The starting design is a 94-residue helical minibinder, modelled against a STAS/SEC14 domain-containing protein from Rhodobacterales.

Target: MSTQIYETIEQIPTTAPNVYAFRVTGHIDDDASEALAKFMLAAFDRHEEKVDMLLDLTAFTGSDWDSMLDGDVIKSRFRSLSEVRRYAVIGAPDRAAKMIEFMDKIIPVEAKAFDANQKDAAWAFVGASEASVSV

Starting design: GMSIREARRRLLRASIRLVRAVRAVRRDRRRGRHEARREARRIIREIERLSRFLARRYLRRRRRGRVDERERAIAYSAVWELFDTTFIDDELDD

Predicted starting complex, target first:
Amino acid sequence: MSTQIYETIEQIPTTAPNVYAFRVTGHIDDDASEALAKFMLAAFDRHEEKVDMLLDLTAFTGSDWDSMLDGDVIKSRFRSLSEVRRYAVIGAPDRAAKMIEFMDKIIPVEAKAFDANQKDAAWAFVGASEASVSV
Amino acid sequence: GMSIREARRRLLRASIRLVRAVRAVRRDRRRGRHEARREARRIIREIERLSRFLARRYLRRRRRGRVDERERAIAYSAVWELFDTTFIDDELDD
């Protein structure tokens, strides 16, 4: 049930319908960023309640960053701050992890960073598990 | 000092400059890459200063109960800029 969002972004199936998890497997170009943004905009539209998100960056290699000016990416980022309850990030660089602590003072999202060896804690934080591939 | 609108305008211009500078780092493989990396880092520091100014001003005004939706949107955008720069800065380190 894993879904390819774009070439380097996979959706990880979860045990909870309100929990959206993704694994980045390489470089995030502008098309990848836009695809994920459109996917999450649709997910926000499907749910009346806030969702939880988990993002596994352990294989992330970089981004083009042009997407920071893309309309769908901007809209998705803004909506995530009111439509996401808990946001777990696995394998972020140390500076990004420390920035999440600063962001917590400003944004209403419970965002937390986890090291690559803390995946179980990240899943517990969002209240779900990776779903079995046998549907 | 600097108004919110001016800081937002400067932040947008700096973001566009940063995208161009990162492209230059990726295009230049040797001596030119060193200069392009220094330029990108200088722009990152400008973005950080502008974004921190906007975020701190938002926090002070929120504490005093004087924040509207527009000011919140500006602060949220600045927070995302700060977050993005941490990844970009990391990518510039070899």
């Amino acid at each position: 049930m894993s879904t390819q969002i774009y070439e380097t972004i996979e959706q990880i199936p979860t045990t909870a319908p309100n929990v959206y998890a993704f694994r980045v497997t390489g470089h995030i170009d502008d098309d990848a960023s836009e695809a994920l943004a459109k996917f999450m905009l649709a997910a926000f539209d499907r749910h009346e309640e806030k969702v939880d998100m988990l993002l596994d960056l352990t294989a992330f290699t970089g981004s083009d960053w042009d997407s920071m000016l893309d309309g769908d990416v901007i809209k998705s980022r803004f909506r995530s701050l009111s439509e996401v309850r808990r946001y777990a990030v696995i394998g972020a660089p140390d500076r990004a992890a420390k920035m999440i602590e600063f962001m917590d003072k400003i944004i209403p999202v419970e965002a937390k960073a986890f090291d690559a060896n803390q995946k179980d804690a990240a899943w517990a934080f969002v209240g779900a598990s990776e779903a079995s591939v046998s549907v | 000092g600097m108004s919110i609108r001016e800081a937002r305008r400067r932040l947008l211009r700096a973001s566009i400059r940063l995208v161009r500078a990162v492209r230059a780092v990726r295009r230049d493989r040797r001596r030119g890459r060193h200069e392009a990396r220094r330029e990108a880092r200088r722009i990152i520091r400008e973005i950080e200063r502008l974004s921190r100014f906007l975020a701190r001003r938002y926090l002070r005004r929120r504490r005093r109960g004087r924040v509207d939706e527009r000011e919140r949107a500006i602060a949220y955008s600045a927070v995302w800029e700060l977050f993005d720069t941490t990844f970009i800065d990391d990518e510039l380190d070899d």

The binder's helix 3 lies along a largely hydrophobic target surface that includes W65, F78, L81, M99 and M103. Helix 2 meets the target's F102 and I106, while helix 1 reaches its acidic D64 and D66. All structures and binding effects here come from computation, not measurement.

Each design makes one substitution in the template, the best design so far. A substitution is carried forward only if predicted affinity increases.

## Position 84

Q: Binder D84, on helix 3, rests against target W65 and forms a salt bridge with target R77. What does D84→E do?

A: Predicted affinity decreases. Glutamate keeps both interactions, so the contacts do not explain the loss. Perhaps its longer, more flexible side chain costs more to hold in place.

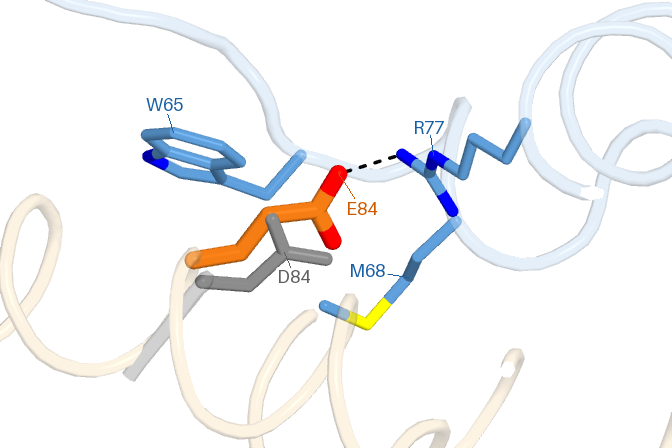
D84→E beside target W65, M68 and R77, with the old side chain gray, the new one orange and target residues blue. The close-ups each come from a single predicted structure, whose polar contacts are dashed; the text counts only contacts that most of the models share.

## Position 23

Q: On helix 1, binder R23 makes a salt bridge with target D66. How does R23→Y fare?

A: There is no appreciable change in predicted affinity. Tyrosine hydrogen-bonds to D66, which suggests that a neutral polar partner can stand in for the charge.

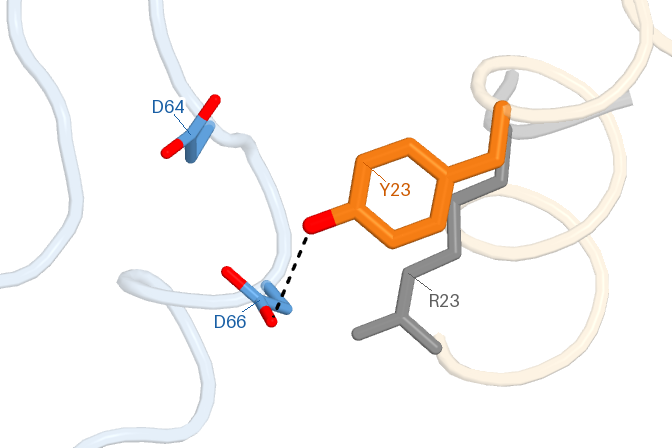
R23→Y with target D64 and D66.

## Position 86

Q: Binder T86, on helix 3, sits against target R95, A96 and M99. What follows from T86→V, which trades a hydroxyl for a methyl?

A: Predicted affinity decreases, although valine touches the same residues. The contacts offer no explanation, but the hydroxyl may suit a partly polar spot beside the target's arginine.

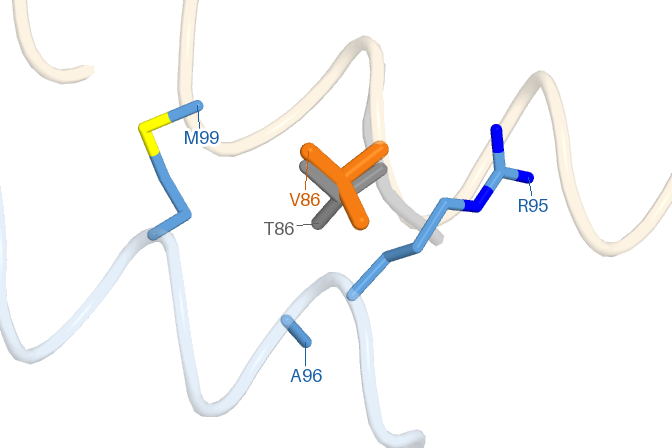
T86→V with target R95, A96 and M99.

## Position 59

Q: Helix 2 lays L59 against target I106. What happens with L59→K?

A: The design suffers a large decrease in predicted affinity. Lysine still reaches I106, but it brings a positive charge to a hydrophobic contact, near the target's own K105. The cost of shielding that charge from water, and possibly repulsion, could account for the loss.

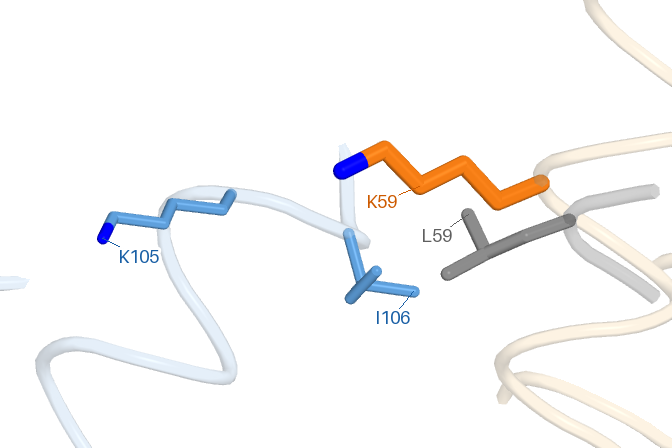
L59→K with target K105 and I106.

## Position 80

Q: In the middle of helix 3, binder W80 leans on target R77 and L81. What comes of W80→F?

A: Predicted affinity increases, and this design becomes the template. Phenylalanine keeps both neighbors and also meets target F78 and M103. The smaller, wholly nonpolar ring probably settles more easily into this patch.

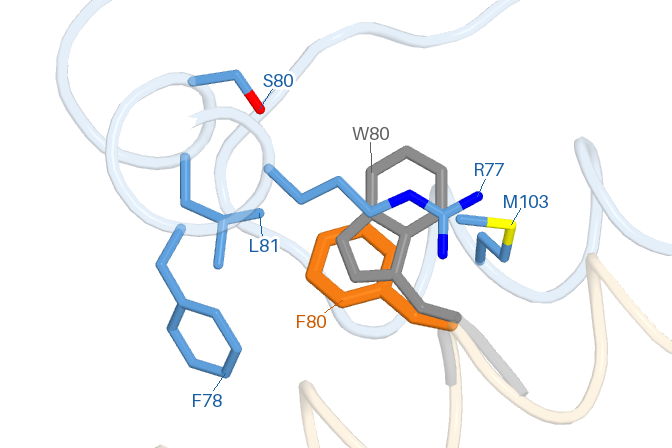
W80→F with target R77, F78, S80, L81 and M103.

## Position 83

Q: One helical turn along, binder F83 contacts target M99, I100 and M103. What is the effect of F83→L?

A: It increases predicted affinity, so the template now carries W80→F/F83→L. Leucine stays with both methionines and touches target A96 instead of I100, while binder D90 loses a salt bridge to target R95. A compact aliphatic side chain may fit between the methionines better than a rigid ring.

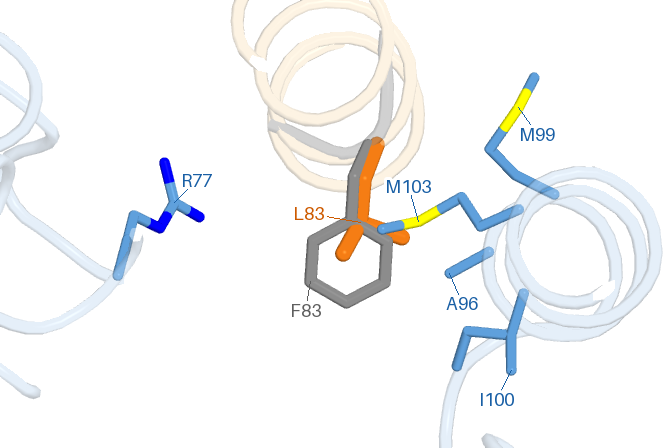
F83→L with target R77, A96, M99, I100 and M103.

## Position 76

Q: Binder Y76, on helix 3, nestles among target F78, L81, I106, I107 and P108. Does removing its hydroxyl with Y76→F matter?

A: Predicted affinity holds about steady. Phenylalanine has the same nonpolar neighbors, so the ring seems to do the work.

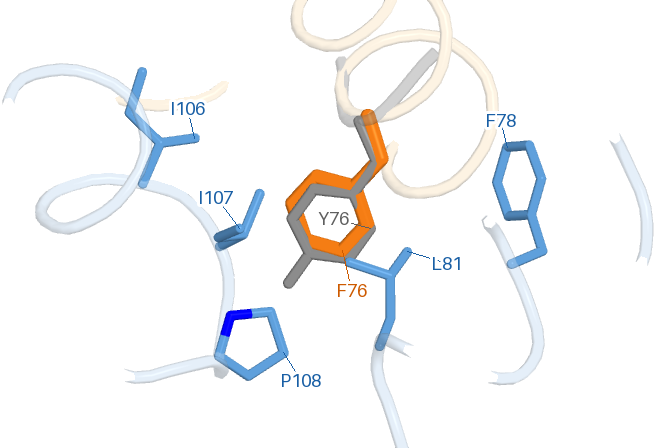
Y76→F with target F78, L81, I106, I107 and P108.

## Position 44

Q: Binder I44, on helix 2, has no lasting contact with the target. What does I44→V do?

A: It leaves predicted affinity essentially unchanged, as seems reasonable for a small trim away from the interface. Valine also stays clear of the target. The salt bridge between binder D90 and target R95 returns, without evident benefit.

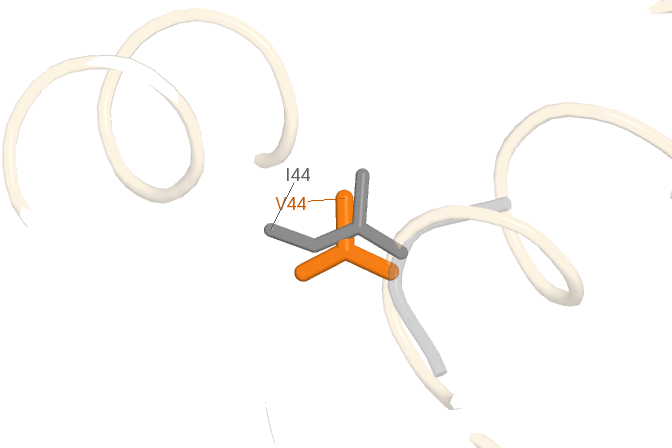
I44→V, with no target residue near enough to be drawn.

## Position 22

Q: Binder V22, on helix 1, only grazes target D64. How does the slightly bulkier V22→I compare?

A: Predicted affinity is much the same. Isoleucine brushes target D64 and W65, probably too lightly to bury useful surface. Elsewhere, binder F80 meets target F78, a contact that comes and goes between models.

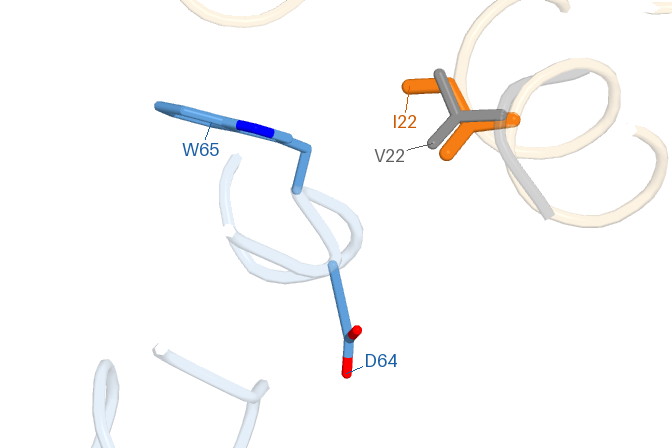
V22→I with target D64 and W65.

## Position 73

Q: In the template, A73 on helix 3 lies just within reach of target F78. What happens with A73→L?

A: No clear shift in predicted affinity results. Leucine and binder F80 both engage F78, but binder Y76 and S77 lose touch with it. The new packing may simply replace the old.

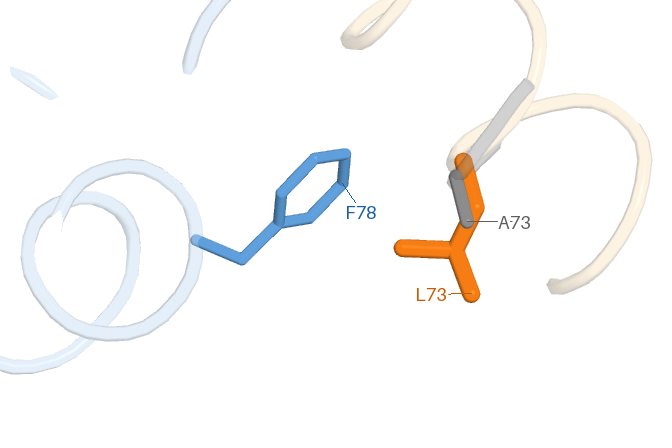
A73→L with target F78.

## Position 59 again

Q: Binder L59 still rests on target I106. What about an aromatic ring there, L59→F?

A: Predicted affinity stays about level. Phenylalanine keeps the I106 contact. Binder R26 and Y76 gain hydrogen bonds to the target backbone, while binder V19 and R23 lose some packing. Taken with the lysine result, this suggests that nonpolar character matters more here than exact shape.

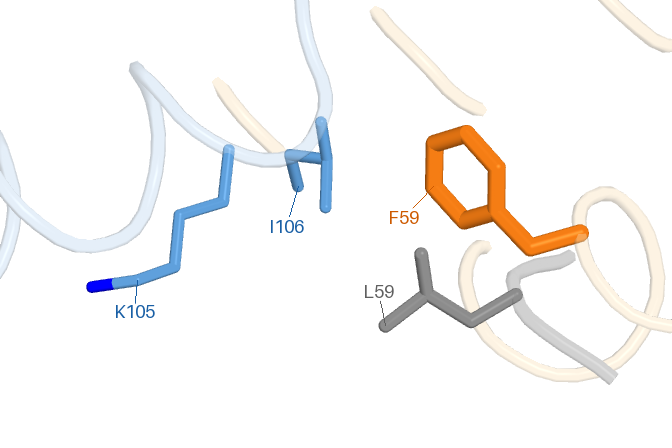
L59→F with target K105 and I106.

## Position 26

Q: Binder R26, on helix 1, forms salt bridges with target D64 and D66 and hydrogen-bonds to the D64 backbone. What follows from R26→F?

A: Predicted affinity hardly moves. Phenylalanine gives up those bonds and only skims target S63 and W65. The charge pairs are probably exposed to water, which competes for them and leaves little net gain.

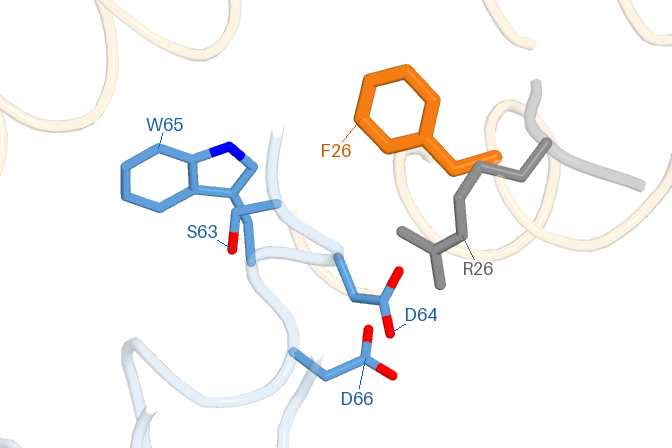
R26→F with target S63, D64, W65 and D66.

## Position 90

Q: Near the end of helix 3, binder D90 touches target P93. What is the effect of D90→A?

A: The design matches the template in predicted affinity, more or less. Alanine still meets P93, and binder F87 picks up target A92. The carboxylate appears dispensable.

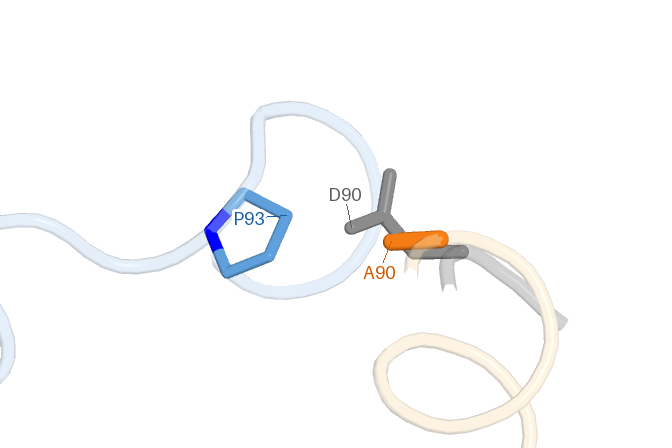
D90→A with target P93.

## Position 80 again

Q: Binder F80 lies against target R77, L81 and M103. How does F80→E fare?

A: Predicted affinity decreases. Glutamate forms a salt bridge and a backbone hydrogen bond with R77 and still touches L81, but it loses M103. Among other shifts, binder Y76 comes away from target F78 and I106. The new charge pair apparently cannot repay the lost hydrophobic packing.

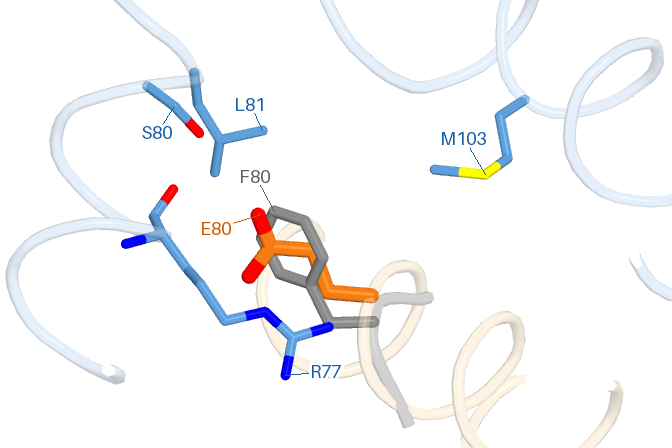
F80→E with target R77, S80, L81 and M103.

## Position 73 again

Q: Binder A73 makes only glancing contact with target F78. What does the branched side chain of A73→V do?

A: As with leucine, predicted affinity is about unchanged. Valine and binder F80 meet F78, while binder S77 lets go of it. This position seems to accept extra bulk without profiting from it.

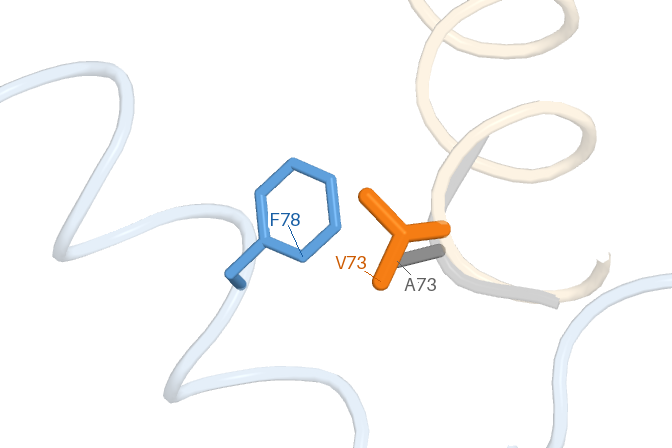
A73→V with target F78.

## Position 55

Q: On helix 2, binder A55 sits against target F102. What comes of A55→V?

A: Predicted affinity increases, and the substitution joins the template. Valine keeps the same partner, and its extra methyl groups probably cover more of the ring. Other shifts could contribute: binder F80 gains target F78, binder R26 trades its D66 salt bridge for a hydrogen bond to the target's S63 backbone, and binder R62 loses its bond to the target's K105 backbone.

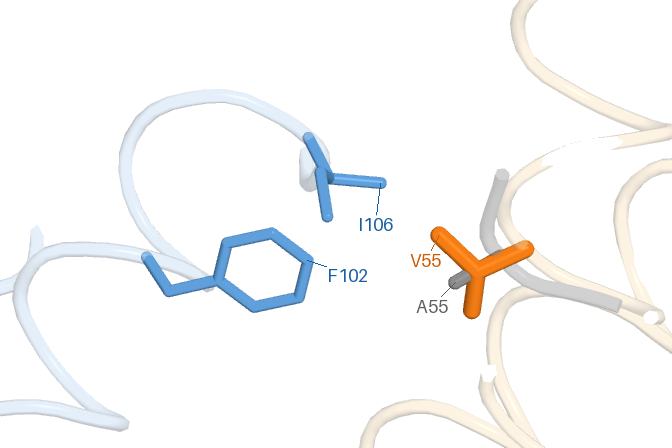
A55→V with target F102 and I106.

## What the target wants

The best design overall carries A55→V/W80→F/F83→L. Its predicted affinity shows a large increase over the start, and its interface is modelled with confidence.

Final design: GMSIREARRRLLRASIRLVRAVRAVRRDRRRGRHEARREARRIIREIERLSRFLVRRYLRRRRRGRVDERERAIAYSAVFELLDTTFIDDELDD

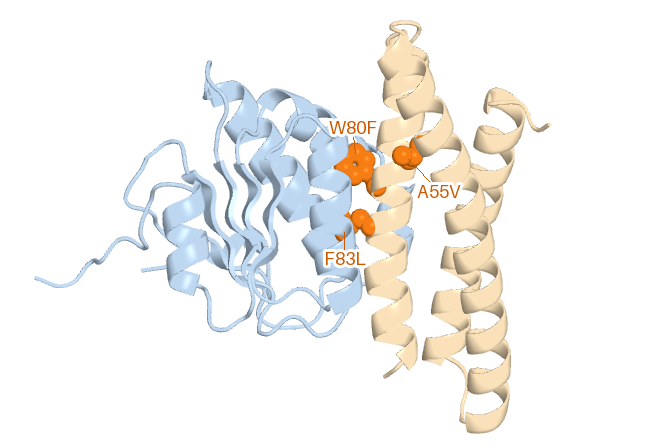
The whole final complex, with the target pale blue, the binder pale orange and side chains that differ from the start as orange spheres.

The predictions favor well-fitted nonpolar side chains on binder helices 2 and 3. These are valine at 55 against target F102, leucine or phenylalanine at 59 against target I106, and an aromatic ring at 76. They also include phenylalanine at 80 beside target L81 and M103, and leucine at 83 between target M99 and M103. Bigger is not always better, since positions 80 and 83 both improve with smaller residues.

At the polar spots, the predictions prefer aspartate to glutamate at binder position 84, opposite target R77, and threonine to valine at 86. Binder F87 and E91 keep their contacts around target W65, though neither is tested by substitution. Binder positions 22, 23, 26, 44, 73 and 90 tolerate the changes tried.

Above all, the predictions argue against putting charge into the hydrophobic contacts: lysine at 59 is very costly, and glutamate at 80 loses ground even with a salt bridge.